# An antibody interface on a bacterial GTPase

The target was a bacterial GTPase: MAASFREILMGLVEGVEGGAAATLMGMDGISVEQYMKAGGYDVETVGVEYGKVIDEIRKASSLLDLGSVEEVMVATAASDLLLRMATQDYYIAFVLSHGSNMGKARYLMRKAAEAASVELV

The starting antibody Fv, with its heavy chain (HC) and light chain (LC) each numbered sequentially: VH: QVQLVQSGAEVKKPGASVKVSCKASGYTFTNRLMNWMRQAPGQGLEWMGWIKPDSGETTYADKFQGRVTFTLDTSISTAYMELSRLRSDDTAVYYCARGRYSARHSILDYWGQGTLVTVSS VL: DVVMTQSPLSLPVTLGQPASISCRSSQSLLYRNLPNLLHWYLQKPGQSPQLLIYLASKRFSGVPDRFSGSGSGTDFTLKISRVEAEDVGVYYCMQNLHYPLTFGQGTKLEIK

Here is the predicted structure of the unmutated complex.
């Protein structure tokens, strides 16, 4: 039985100690699905703003002939953010507490993006 | 391939209820909103509301509030629309349509074939 | 409720000629830098509606490139560069930013 988008995001957020919220986002800024462990995160605004960041990174990658962008990690004083492309037009944004296990987070993000990509076609 | 197959035409008397089914295939049912619309003969389209298959959350257009109920059977990927206290002006073709996403700003990308409901005394 | 006003309501066109349909929203369809939440549907005779254009200007899968959409805020246009016989039907614009979701009255395109 295929997991729903919500189940995929829930598995991601609950699977990492410090996982806070995740959204599956179109590059057009439309949220596909989201999951929050606790309230208070504006995951939609995060997704819209970091979609713009991904676009700029894509432009730089193309200019430098580096190939497609697969993932981006942003570390801030308050939180860490992991972004991973699920398809050319969709990505997952994953918000974590600062100091979370990023190795596990990146692994689970790859699996989540793979699972979501099957349903986004 | 995505397909929405609706139940057959119905003839009802004023005051009765009707329940229309919409069976989904070709995608994970819980990943997409299910919307309901109607179209009176020779008239335009009217949105009735939606249901989220993963949570059961509903939104009804004010015009239908109190008369319409959306339900689900996720085990057979089927959505239902029940309209009560039927009047002659409820005569219409009723459509289900899939939201492109599970989010509230979802786009209606695939539609069922329609179910004619005729209300006559 | 947001009123979607289409013009013309009846559009007879000669095969191979261009066609243009206008849709005006009583409220802006821009929100938080999202694309305009305005979509176009075609209902061919005897069929259910089918999605043509979404987010004002994006063609849905399988839609020929002779269809294009444009506009922003409150004023939107669907264009067909060269009308073909299979384009006959009723065209609806629809907005899904404001609840309830609302459709235009429809524009019936016919071949002269």

Every structure and outcome here was computed, and none was measured.

## CDR-H1 and its partner loops

The first variant, HC R32E with HC D54Y, was predicted to bind much more weakly than the starting sequence. In CDR-H1, HC Arg32 had hydrogen-bonded to the backbone of target Glu119, a donor role that glutamate cannot fill. In CDR-H2, HC Asp54 had sat near the like charge of target Glu33. The variant could not be placed reliably on the target, so blaming the lost arginine was only an inference.

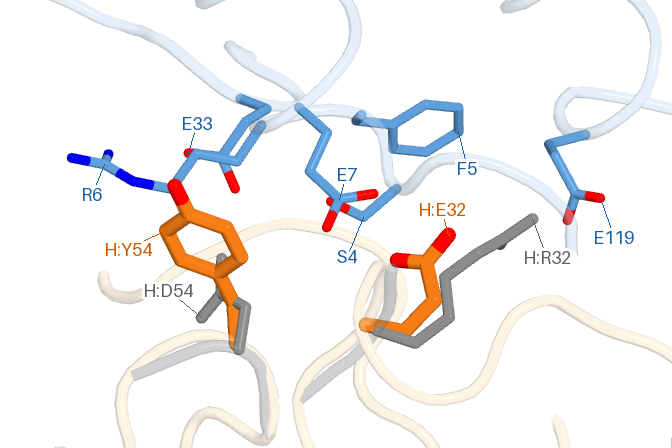
HC R32E and D54Y laid onto the parent's pose near target Arg6, Glu33 and Glu119, with old side chains gray, new ones orange and target residues blue. These views use one predicted model apiece and draw its polar contacts as dashes; the text counts only contacts that most of the models share.

HC N31Y with LC L34Y was predicted to bind more weakly. HC Asn31 had rested against target Ser4 and Phe5 and hydrogen-bonded to the Phe5 backbone, while LC Leu34 in CDR-L1 had covered target Gly29. No dependable binding geometry emerged, but tyrosine may have been too bulky so close to the target's main chain.

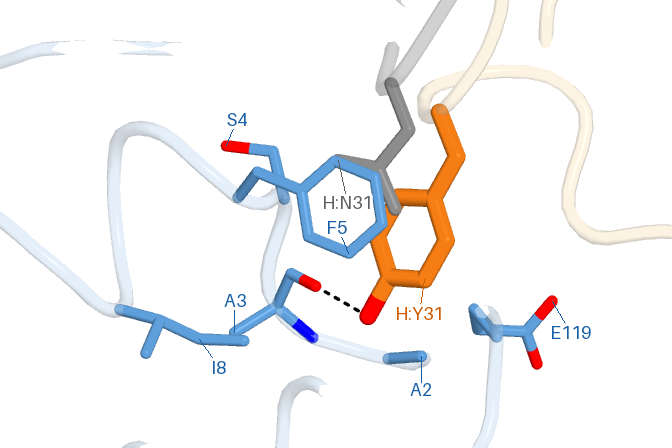
HC N31Y beside target Ser4, Phe5 and Glu119.

Much weaker binding was predicted for HC R100T with LC R32N. LC Arg32 in CDR-L1 had formed a salt bridge with target Asp42 and a hydrogen bond with target Thr45, whereas HC Arg100 in CDR-H3 had only grazed target Tyr90. The new arrangement was uncertain, although asparagine lacks the charge that a salt bridge requires.

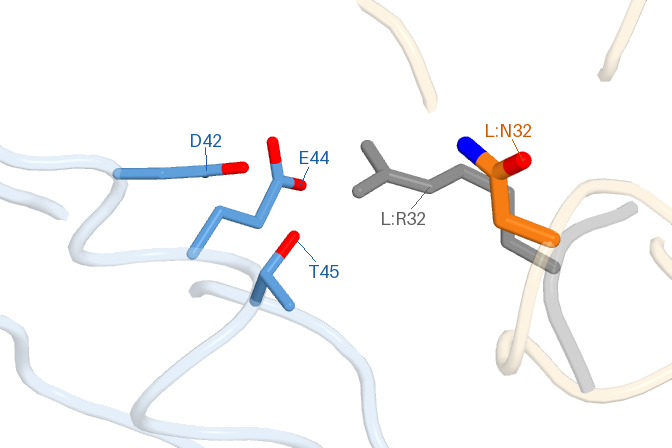
LC R32N near target Asp42, Glu44 and Thr45.

HC R32N with HC Y101F was also predicted to bind far more weakly, and its placement was unreliable. The shorter asparagine might not have reached the backbone of target Glu119. HC Tyr101 had lain against target Ile30, Val32 and Tyr90 and hydrogen-bonded to Tyr90; phenylalanine kept the ring but lacked the hydroxyl. The parent sequence remained the starting one.

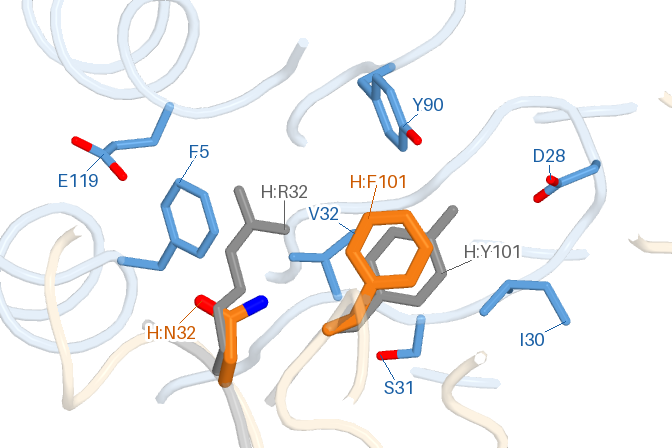
HC R32N and Y101F with target Ile30, Val32, Tyr90 and Glu119.

## CDR-H3 and the strand at target Val32

A variant combining HC Y101G, HC A103S and LC Y99L was predicted to bind more tightly and became the parent sequence. HC Gly101 gave up the ring's contacts and only brushed target Val32. However, where HC Ala103 had made glancing contact, Ser103 fitted against target Ser31 and hydrogen-bonded to its backbone. HC Arg100 also settled against target Tyr90, while LC Leu34 left target Gly29. LC position 99, in CDR-L3, had no persistent contact before or after. Removing the ring may have let CDR-H3 seat better, but no edit was tested alone.

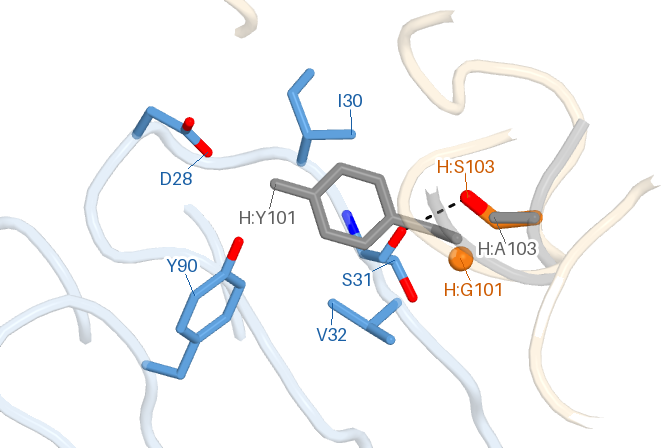
HC Y101G and A103S near target Ser31, Val32 and Tyr90.

Pairing HC R100N with the framework edit LC Y54K gave a variant predicted to bind much more weakly. In the new parent sequence, HC Arg100 formed a salt bridge with target Asp28, and both leaned on and hydrogen-bonded to target Tyr90. LC Tyr54 had scarcely met target Asp28. Losing arginine's charge and reach was a plausible cause, though the variant gave no trustworthy complex to inspect.

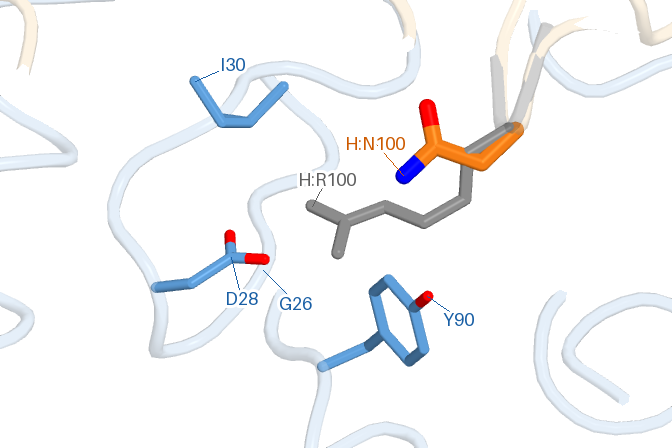
HC R100N with target Asp28, Ile30 and Tyr90.

HC S102Y with LC Y31T was predicted to bind far more weakly. HC Ser102 had made a backbone-to-backbone hydrogen bond with target Val32 and had also bonded to target Glu33, while LC Tyr31 only skimmed target Glu44. The variant's position was unresolved, but a large ring might have disturbed this close approach to the strand.

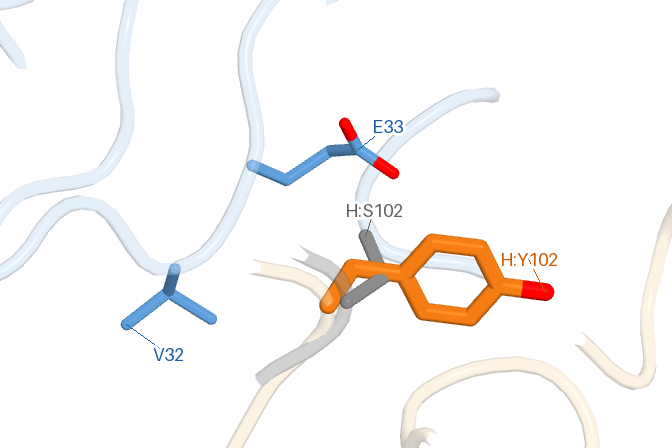
HC S102Y beside target Val32 and Glu33.

## The loops around CDR-H3

With HC D54Y and LC N33S, the antibody was predicted to bind more tightly, and both edits were kept. HC Tyr54 removed a negative charge near target Glu33 and lay against target Arg6 and Glu7, whose long side chains offer a ring some nonpolar surface. In CDR-L1, LC Ser33 preserved asparagine's hydrogen bond to target Glu49 and added contact with target Val48. Either edit could have helped, and the result suggested that HC R32E had been the liability in the first variant.

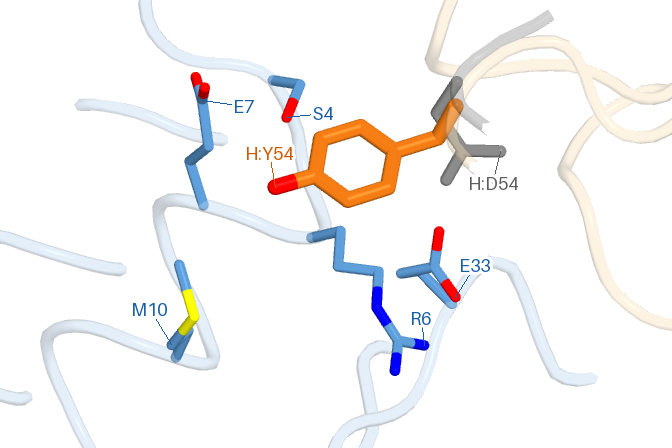
HC D54Y near target Arg6, Glu7 and Glu33.

HC T28L with LC P35N was predicted to bind more tightly again, giving the next parent sequence. HC Leu28 lost threonine's side-chain hydrogen bond to target Glu119 but kept the backbone one, and nestled against target Ser4 and Glu119. LC Asn35 exchanged proline's contact with target Ile30 for a hydrogen bond to the backbone of target Asp28.

Neighboring contacts shifted too. LC Tyr31 engaged target Ile30 and Glu44, and LC Arg32 reached target Val48, while LC Ser33 lost its contacts and LC Lys58 left target Asp28. The gain may therefore have reflected a resettling of CDR-L1 as well as the new side chains.

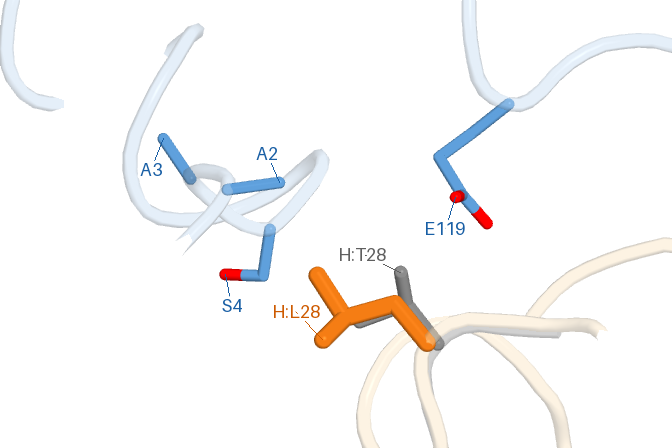
HC T28L beside target Ser4 and Glu119.

## CDR-H3 and the surface around target Ser31 and Tyr90

The combination of HC N31K, R100L and G101Y was predicted to bind much more weakly, with no well-defined complex. HC Asn31 had been hydrogen-bonding to target Glu119 as well as the target Phe5 backbone, a geometry that lysine would probably not reproduce. Leucine could not replace the polar bonds from HC Arg100 to target Asp28 and Tyr90, and HC Tyr101 restored bulk where glycine had made little contact.

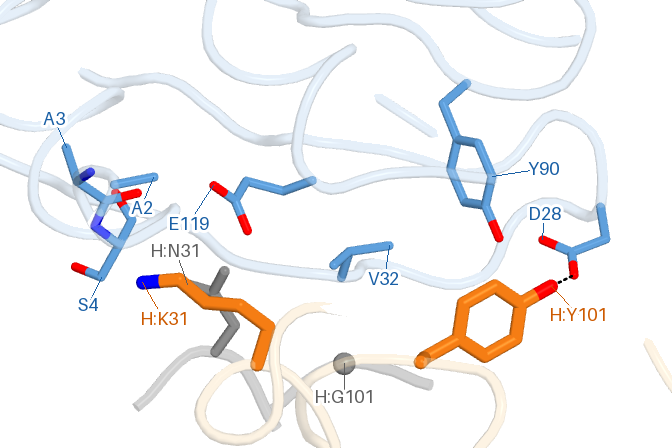
HC N31K and G101Y with target Ser4, Val32, Tyr90 and Glu119.

HC S103P with LC L101P likewise produced a variant predicted to bind far more weakly. HC Pro103 lost serine's hold on target Ser31, and neighboring HC Ser102 lost its bonds to target Val32 and Glu33. Proline lacks both a hydroxyl and a backbone NH, and its ring may have distorted the loop. HC Asn31 also lost its bond to target Glu119. New contacts from HC Arg32 to target Phe5 and from HC Lys52 to target Glu33 evidently did not compensate. LC position 101 had no lasting contact in either form, so any effect there was presumably indirect.

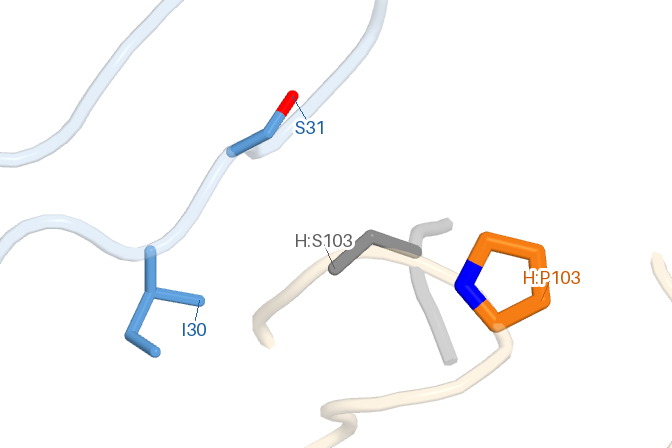
HC S103P next to target Ile30 and Ser31.

Weaker binding was predicted for HC L28T, G101Y and S106T together. HC Tyr101 touched target Phe5, Val32, Tyr90 and Leu120, and hydrogen-bonded to Tyr90 and the target Val121 backbone. Yet HC Arg100 lost its salt bridge and its packing against target Tyr90, and HC Ser102 lost its backbone pairing. HC Thr28 kept only a hydrogen bond to target Glu119, and HC Thr106 lost serine's faint contact with target Ser31. The ring may have gained its contacts at the expense of more valuable ones.

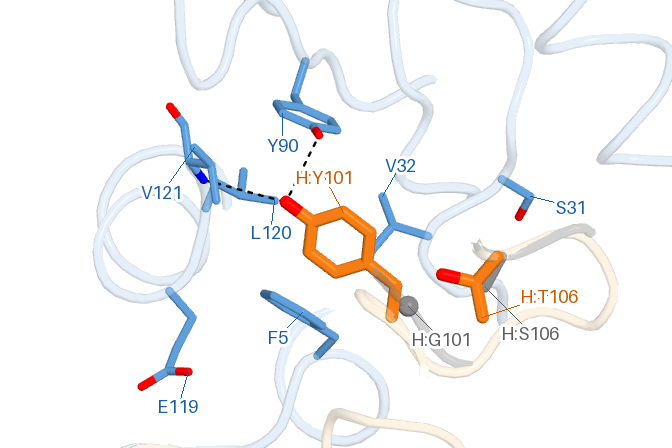
HC G101Y and S106T with target Phe5, Ser31, Val32, Tyr90 and Leu120.

HC R100A with HC S102M was predicted to bind more weakly. HC Ala100 lost the interactions with target Asp28 and Tyr90 and hardly reached target Val32. HC Met102 retained the backbone pairing but lay against target Glu33 without a hydrogen bond, and HC Ser103 let go of target Ser31. Backbone pairing alone thus seemed insufficient to preserve the loop's fit.

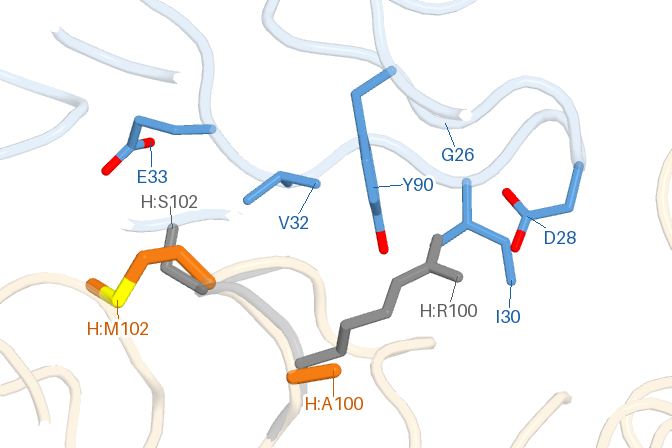
HC R100A and S102M near target Asp28, Val32, Glu33 and Tyr90.

## CDR-L1 and the helix at target Glu44

The variant carrying HC Y54F and LC R32E was predicted to bind more weakly. HC Phe54 still rested on target Arg6 and also met target Glu7. LC Arg32 had formed a salt bridge with target Glu44, bonded to target Thr45 and lain along Thr45 and Val48; glutamate kept only the Val48 contact. Charge reversal beside an acidic residue seemed the likelier cause, although HC Asn31 also lost its bond to target Glu119.

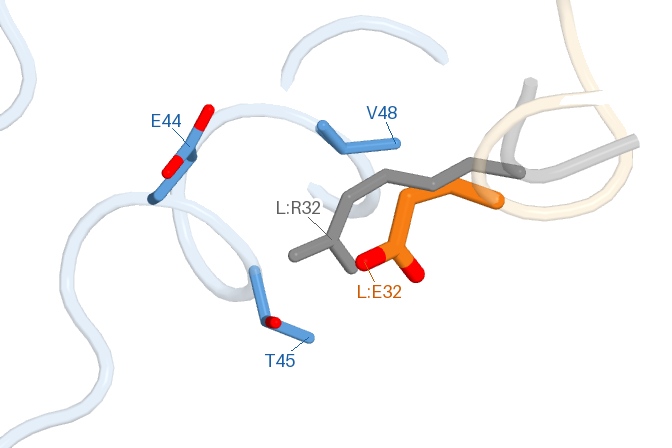
LC R32E beside target Glu44, Thr45 and Val48.

## The whole interface

The best design carried HC T28L, D54Y, Y101G and A103S with LC N33S, P35N and Y99L, and was predicted to bind much more tightly than the starting antibody.

Its sequence was: VH: QVQLVQSGAEVKKPGASVKVSCKASGYLFTNRLMNWMRQAPGQGLEWMGWIKPYSGETTYADKFQGRVTFTLDTSISTAYMELSRLRSDDTAVYYCARGRGSSRHSILDYWGQGTLVTVSS VL: DVVMTQSPLSLPVTLGQPASISCRSSQSLLYRSLNNLLHWYLQKPGQSPQLLIYLASKRFSGVPDRFSGSGSGTDFTLKISRVEAEDVGVYYCMQNLHLPLTFGQGTKLEIK

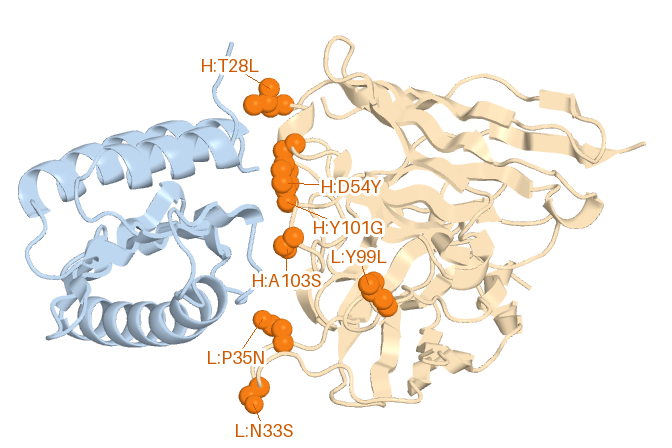
The final complex, with the target pale blue, the antibody pale orange and side chains that differ from the start as orange spheres.

The predictions favored a CDR-H3 with arginine at HC 100 for target Asp28 and Tyr90, glycine at HC 101, and small hydrogen-bonding serines at HC 102 and 103 along target Ser31 to Glu33. Around target Ser4, Phe5 and Glu119, they favored nonpolar HC Leu28 beside the hydrogen-bond donors HC Asn31 and Arg32, with an uncharged aromatic ring at HC 54 against target Arg6. In the light chain, they favored positively charged LC Arg32 and aromatic LC Tyr31 near target Glu44, and polar LC Asn35 and nonpolar LC Leu55 at target Asp28.

Because edits always came in groups, these preferences remained inferences. The predictions argued against placing acidic side chains near the target's acidic residues, removing the interface arginines, enlarging HC 31, or putting bulky side chains or proline into HC 101 to 103.